The target was a CHAD domain-containing protein, with this sequence: MLAWLRKKWRHLADKRHLAREIHPETFRTMAAELAELAEVASKVRPEEQAFLLKARRIRREMQELGRMAARPEFRMLPSQKRLELRESLLSSREQLLKTLYDAPVVTTTRQ

The starting binder was this antibody Fv: VH: QVQLVQSGAEVKKPGASVKVSCKAFGYTSIFSSIHWVRQAPGQGLEWVGWINPNTGRTNYAQKFQGRVTMTRDTSISTAYMELSRLRSDDTAVYYCARDNMFNYPLDIWGQGTMVTVSS VL: DIQMTQSPSSVSASVGDRVTIACRASESINIFLNWYQQRPGKAPQLLIYAASNLQSGVPSRFSGSGSGTDFTLTINSLQPEDFATYYCQQSYGSPYTFGGGTKLEIK

This is the structural model for those sequences.
Amino acid sequence: MLAWLRKKWRHLADKRHLAREIHPETFRTMAAELAELAEVASKVRPEEQAFLLKARRIRREMQELGRMAARPEFRMLPSQKRLELRESLLSSREQLLKTLYDAPVVTTTRQ
Amino acid sequence: QVQLVQSGAEVKKPGASVKVSCKAFGYTSIFSSIHWVRQAPGQGLEWVGWINPNTGRTNYAQKFQGRVTMTRDTSISTAYMELSRLRSDDTAVYYCARDNMFNYPLDIWGQGTMVTVSS
Amino acid sequence: DIQMTQSPSSVSASVGDRVTIACRASESINIFLNWYQQRPGKAPQLLIYAASNLQSGVPSRFSGSGSGTDFTLTINSLQPEDFATYYCQQSYGSPYTFGGGTKLEIK
């Protein structure tokens, strides 16, 4: 009985965690965080034109994503499409962080 | 304002490979995927696959699995589609097209690349 | 794979006519249905996305409707430039399949 209940609770927790990872609010939060990070990055390195253009581009894209995630149609997207979008966001965040720290070495994935 | 420009026409023999390029000019979202769609003479549109140029992830129609490889070079904003072991029924115009985030509609199309496979 | 069945395969019509083109999916695709126009020798161009939203620059005589499996493209008051081939495409799930096309010809 206890082992069955533990399995059931773990399954329910896994489903709730996945739903939160692709919930529209999670995307809006991630977009706002990346837009802010890009803004800070542009102020830290004001003399590097290629970096400034990339940072401005990321800010624009995060603002657009935030608007799209607020629309009711976003929840109609299949879970797989929202997961693919999340992977692109995480990749963009990773690229921006590496650029900020001048860290060209590929480190372990986030775990 | 955004434009996709493809490489020129190719003539190939059966069994060869072809690699078509698709260069993006202007602003392109880092979340947009590049899709490849072909059209045999007088026929309809056939979806081949997509590549996400930011992540390098790909997705291919099963018909092309094992014969198609999609790659990208982010330094020159260019996507590539390579189709191997060509047959005469691979003769078609090959289009690249951009989706609008979320793998939504293909809102910008390249001019097409004619690939002719003849013995 | 989601099959997209488009009908009719061709239509003859006159300038000023109203034309309706149907597209049916083999399983529900929600609203993720797009319409493209292709003129001879040209690349396709997006007309309508997400079943009913007109792409920027598309004339209001074009409209789309439907959800689930049954979708329609309607062209009110045909113009000479509307004689082309029209394709539907589902963007719900890979592979992102196209309908067979509908050729719209001058009567």

Every complex described here was modelled, so both structures and binding outcomes are predictions rather than measurements.

The first mutant carried H:N103E in CDR-H3 (H: and L: mark the heavy and light chains, each numbered sequentially, and target residues have no prefix). Predicted affinity stayed about level. The glutamate lost the asparagine's backbone hydrogen bond to K81 and found no lasting partner. Salt bridges appeared from H:R57 to E84 and from H:D99 to K81, perhaps in compensation. The starting design remained the template, the best so far and the basis for the next mutant.

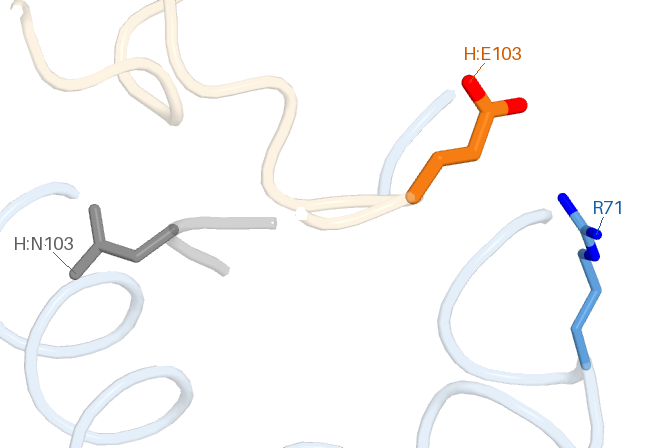
H:N103E near R71, with the old binder overlaid on the new pose, the old side chain gray, the new one orange and the target blue. Each close-up shows one of several predicted models, with close polar atoms joined by dashes; the text counts only contacts that most of the models share.

Next came H:T55Q/L:F32M, in CDR-H2 and CDR-L1, and predicted affinity fell sharply. The threonine had only grazed E87, S88 and S91, while the phenylalanine had rested against M76 and L77. Losing that ring may have mattered, but the mutant could not be placed reliably on the target, leaving the cause open.

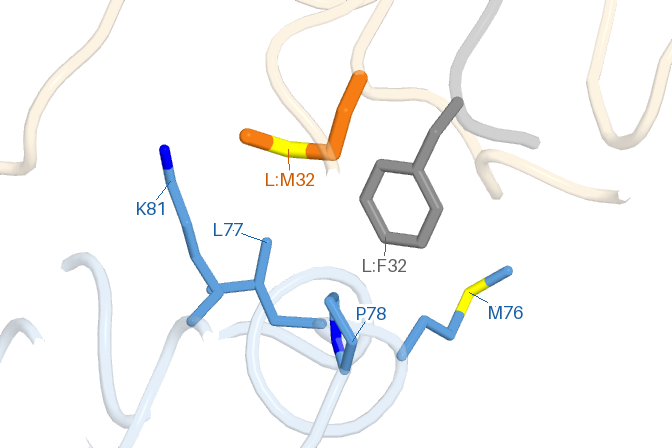
L:F32M beside M76, L77, P78 and K81.

H:S29I/H:R57E, in CDR-H1 and CDR-H2, ranked worse than the template. Its pose was also uncertain, so chemistry offered the only clues. Isoleucine lacked the hydroxyl for serine's hydrogen bond to E61, and glutamate put a negative charge where arginine had brushed the acidic E87.

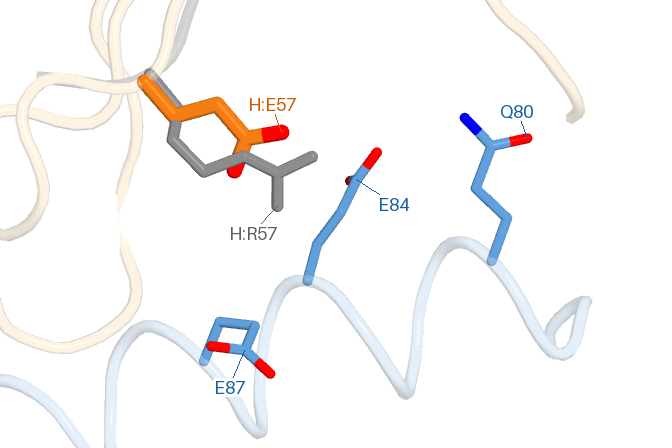
H:R57E with Q80, E84 and E87.

H:F102R/L:I31Y was predicted to improve binding and became the template. In CDR-H3, the phenylalanine had lain against L65, M68, F74 and L85, whereas the arginine formed a salt bridge with E64. In CDR-L1, tyrosine kept the isoleucine's contact with M76, and elsewhere the H:I30 backbone gained a hydrogen bond to S88. Trading hydrophobic packing for a charge pair was apparently affordable, though neither change could be credited alone.

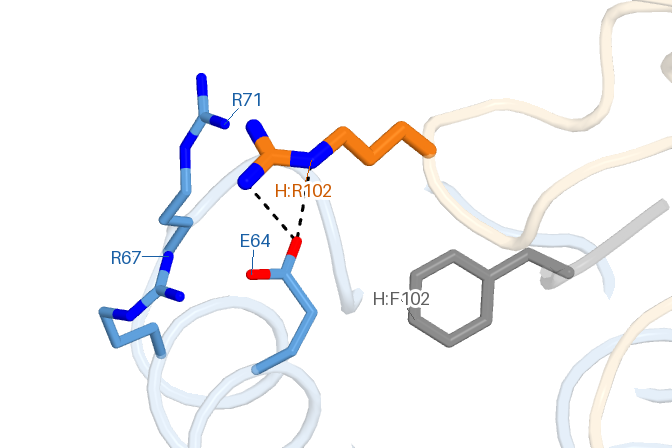
H:F102R with E64, R67 and R71, the old binder overlaid on the new pose.

With H:I30W/H:N54E, the modelled interface deteriorated badly. The tryptophan in CDR-H1 reached M62, L89 and S92, but gave up backbone hydrogen bonds to E61 and S88. The glutamate in CDR-H2 lost a backbone hydrogen bond to S91, and H:Y27 came away from the target's R57. The added packing seemed a poor exchange for those bonds.

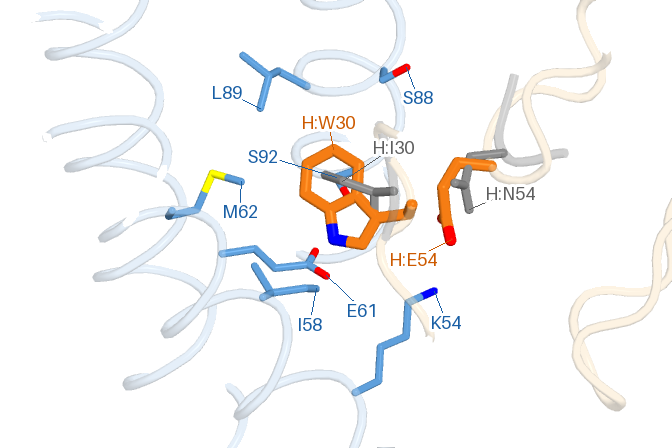
H:I30W/H:N54E among target residues including E61, M62, S88, L89 and S92.

H:R57K/H:R102N ranked far worse. Lysine preserved the salt bridge that H:R57 made with E87 in this template, though not the packing. Asparagine, short and neutral, lost the bridge to E64 and held on to nothing else. Hydrogen bonds from H:I30 to S88 and from L:Y96 to K81 also went. The missing charge at H:102 was a plausible cause, but was not tested alone.

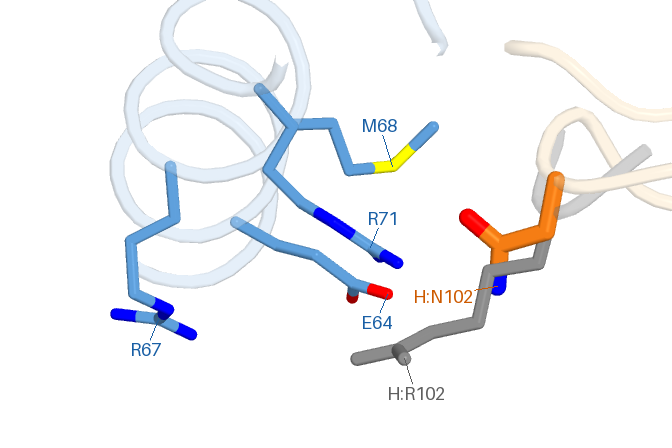
H:R102N with E64, R67, M68 and R71.

The light-chain pair L:Y31V/L:Y92I was predicted to impair binding. Isoleucine in CDR-L3 still leaned on P78, but valine in CDR-L1 no longer held M76, probably for lack of reach. The hydrogen bond from L:Y96 to K81 disappeared as well.

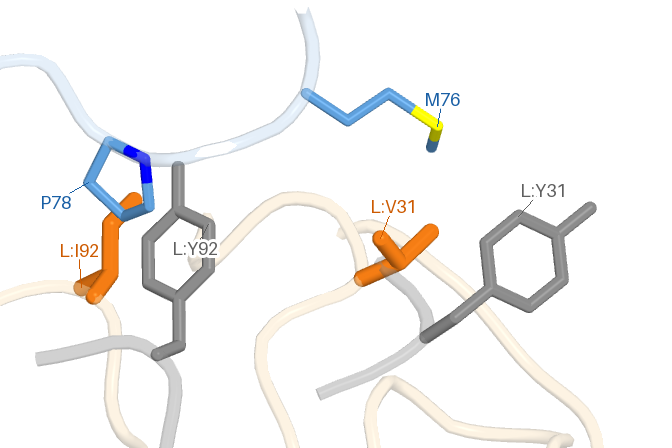
L:Y31V/L:Y92I beside M76 and P78.

With the single change H:N52K in CDR-H2, predicted affinity rose. The asparagine had hydrogen-bonded to S88, while the longer lysine lay along E84 and formed a salt bridge with it. A positive charge appeared to suit this acidic stretch of helix. L:Y31 also gained a hydrogen bond to the E73 backbone, and the mutant became the template.

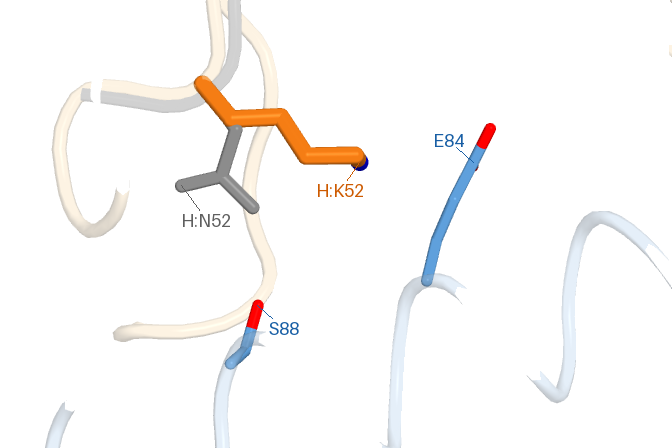
H:N52K with E84 and S88.

H:Y27K/L:Y31V ranked worse. The CDR-H1 tyrosine had packed against the target's R57 and E61 and hydrogen-bonded to the latter. Lysine instead sat near R60, where the like charges probably repelled. The light-chain valine lost the bond to E73 and scarcely reached M76, so either change could have contributed.

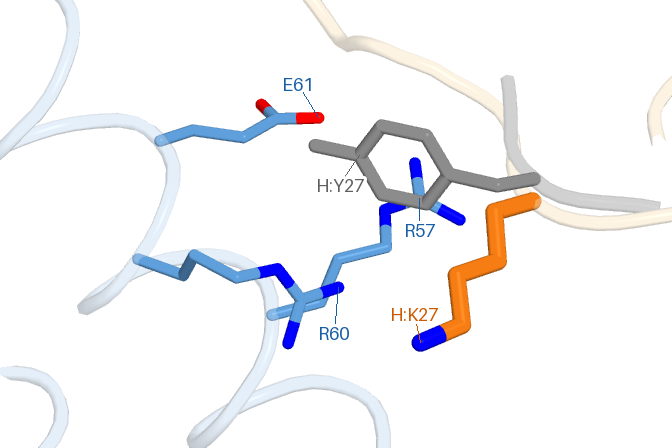
H:Y27K with the target's R57, R60 and E61.

For H:R57Y/L:S91G, predicted affinity fell steeply, and no dependable pose emerged. In the template, the arginine had formed a salt bridge with E87, and the CDR-L3 serine had bonded to K81 through its backbone. Tyrosine removed the charge and glycine may have loosened the loop, but neither explanation could be checked.

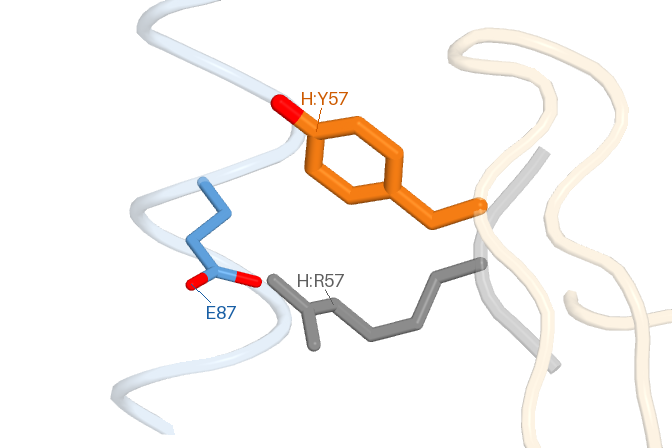
H:R57Y beside E87.

H:F31M, alone in CDR-H1, was predicted to impair binding severely. The phenylalanine had touched M62, L85, S88 and L89, spanning two helical segments. Methionine kept the others but lost M62. Although H:N54 gained a hydrogen bond to S92, the H:I30 bond to S88, the H:K52 bridge to E84 and the H:T55 packing on E87 all vanished. The rigid ring thus seemed to help seat both CDR-H1 and CDR-H2.

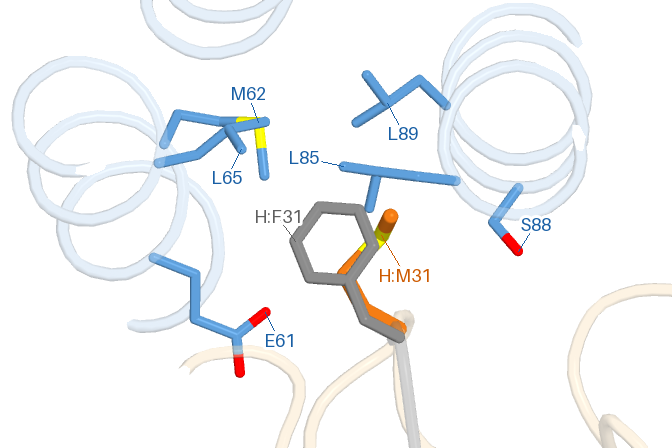
H:F31M among E61, M62, L65, L85, S88 and L89.

The modelled interface improved with H:M101F in CDR-H3, and the change was carried forward. Methionine had touched E64, L65, M68 and L85, while phenylalanine here touched only M68 and L85. The contacts therefore did not explain the gain, although a stiffer side chain may have fitted this hydrophobic patch better.

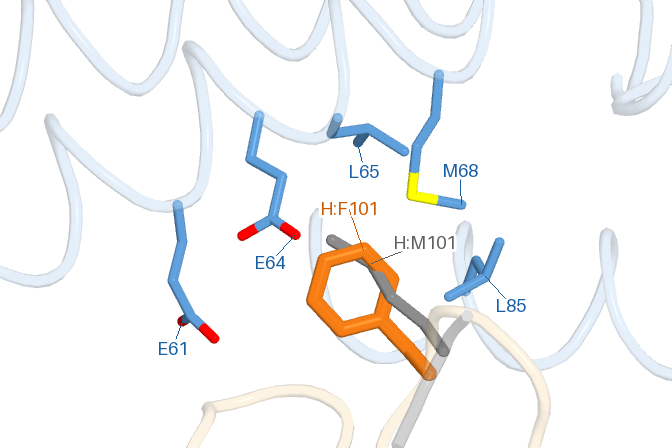
H:M101F among E61, E64, L65, M68 and L85.

H:T28I/H:P105A, in CDR-H1 and CDR-H3, ranked better and became the template. Neither position made a lasting target contact before or after, and H:I30 lost its backbone hydrogen bond to E61. An effect on loop shape was possible, but the contacts offered no reason for the result.

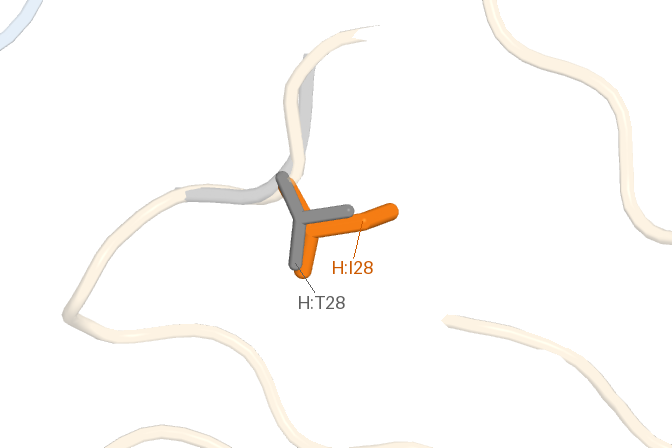
H:T28I, with no target residue near enough to be drawn.

H:F101H/L:S91I lowered predicted affinity. In this template the phenylalanine lay against E64, L65 and M68, and histidine retained only M68. The light-chain isoleucine preserved the backbone hydrogen bond to K81. That pointed toward the smaller, more polar ring as the cause, without excluding the isoleucine.

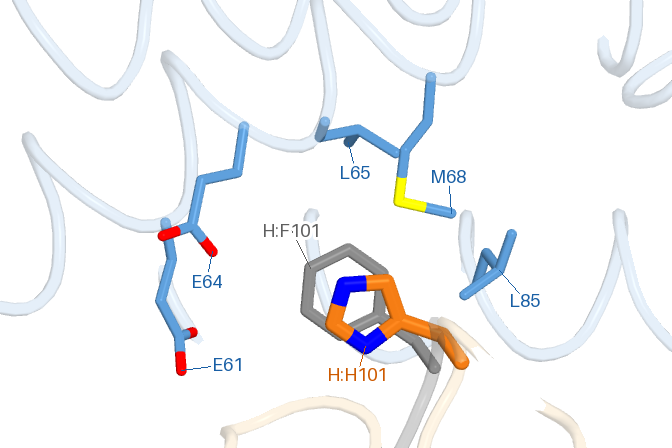
H:F101H among E61, E64, L65, M68 and L85.

With H:F101M/H:R102L, the modelled interface deteriorated markedly. Methionine touched M68 and L85 and leucine settled on M68, but both positions left E64, ending the salt bridge. H:N54 also lost hydrogen bonds to S92 and Q95. The result was consistent with a benefit from arginine at H:102, though this mutant also undid the favorable H:M101F.

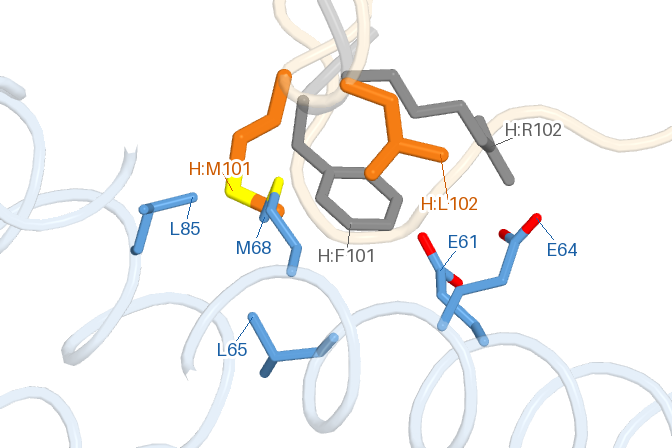
H:F101M/H:R102L among E61, E64, L65, M68 and L85.

H:S29R in CDR-H1 ranked far worse. Arginine rested on E61 and formed a salt bridge with E64, but the serine's hydrogen bond to E61 was gone. The H:I30 backbone switched from S88 to E61, H:K52 lost its bridge to E84, and H:N54 lost its backbone bond to Q95. The bulky side chain apparently won its charge pair by disturbing contacts elsewhere.

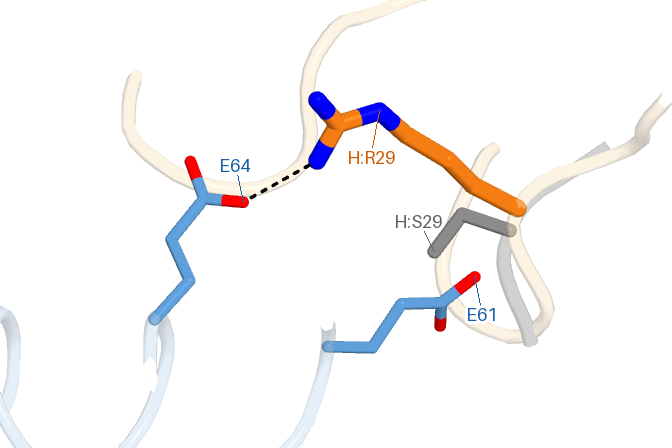
H:S29R with E61 and E64.

The best design overall carried H:T28I/H:N52K/H:M101F/H:F102R/H:P105A/L:I31Y, ranked far better than the start and had a confidently predicted interface. Its sequence was: VH: QVQLVQSGAEVKKPGASVKVSCKAFGYISIFSSIHWVRQAPGQGLEWVGWIKPNTGRTNYAQKFQGRVTMTRDTSISTAYMELSRLRSDDTAVYYCARDNFRNYALDIWGQGTMVTVSS VL: DIQMTQSPSSVSASVGDRVTIACRASESINYFLNWYQQRPGKAPQLLIYAASNLQSGVPSRFSGSGSGTDFTLTINSLQPEDFATYYCQQSYGSPYTFGGGTKLEIK

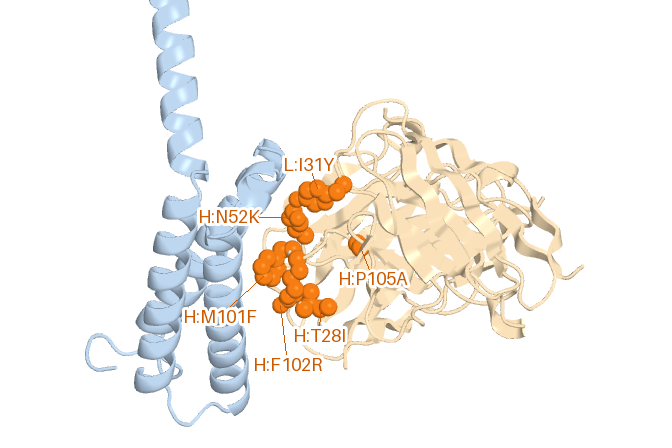
The whole final complex, with the target pale blue, the binder pale orange and side chains that differ from the start as orange spheres.

Taken together, the predictions favored aromatic rings on the hydrophobic faces of the target's helices, with H:F31 against M62, L85 and L89, and H:F101 against L65 and M68. Around them they favored long, positive side chains facing glutamates: H:K52 with E84 and, on the evidence of paired changes, H:R57 with E87 and H:R102 with E64. The best design also kept neutral hydrogen-bonding groups, with H:Y27 and the small H:S29 at E61, and H:N54 at S88, S92 and Q95. Its light chain laid the rings of L:Y31, L:F32 and L:Y92 along M76, L77 and P78, while the L:S91 backbone held K81.

The predictions argued against giving up those rings, removing the paired positive charges, adding bulk at H:29 or H:30, or placing lysine beside R60. A new salt bridge or extra packing appeared worthwhile only when the rest of the interface could accommodate it.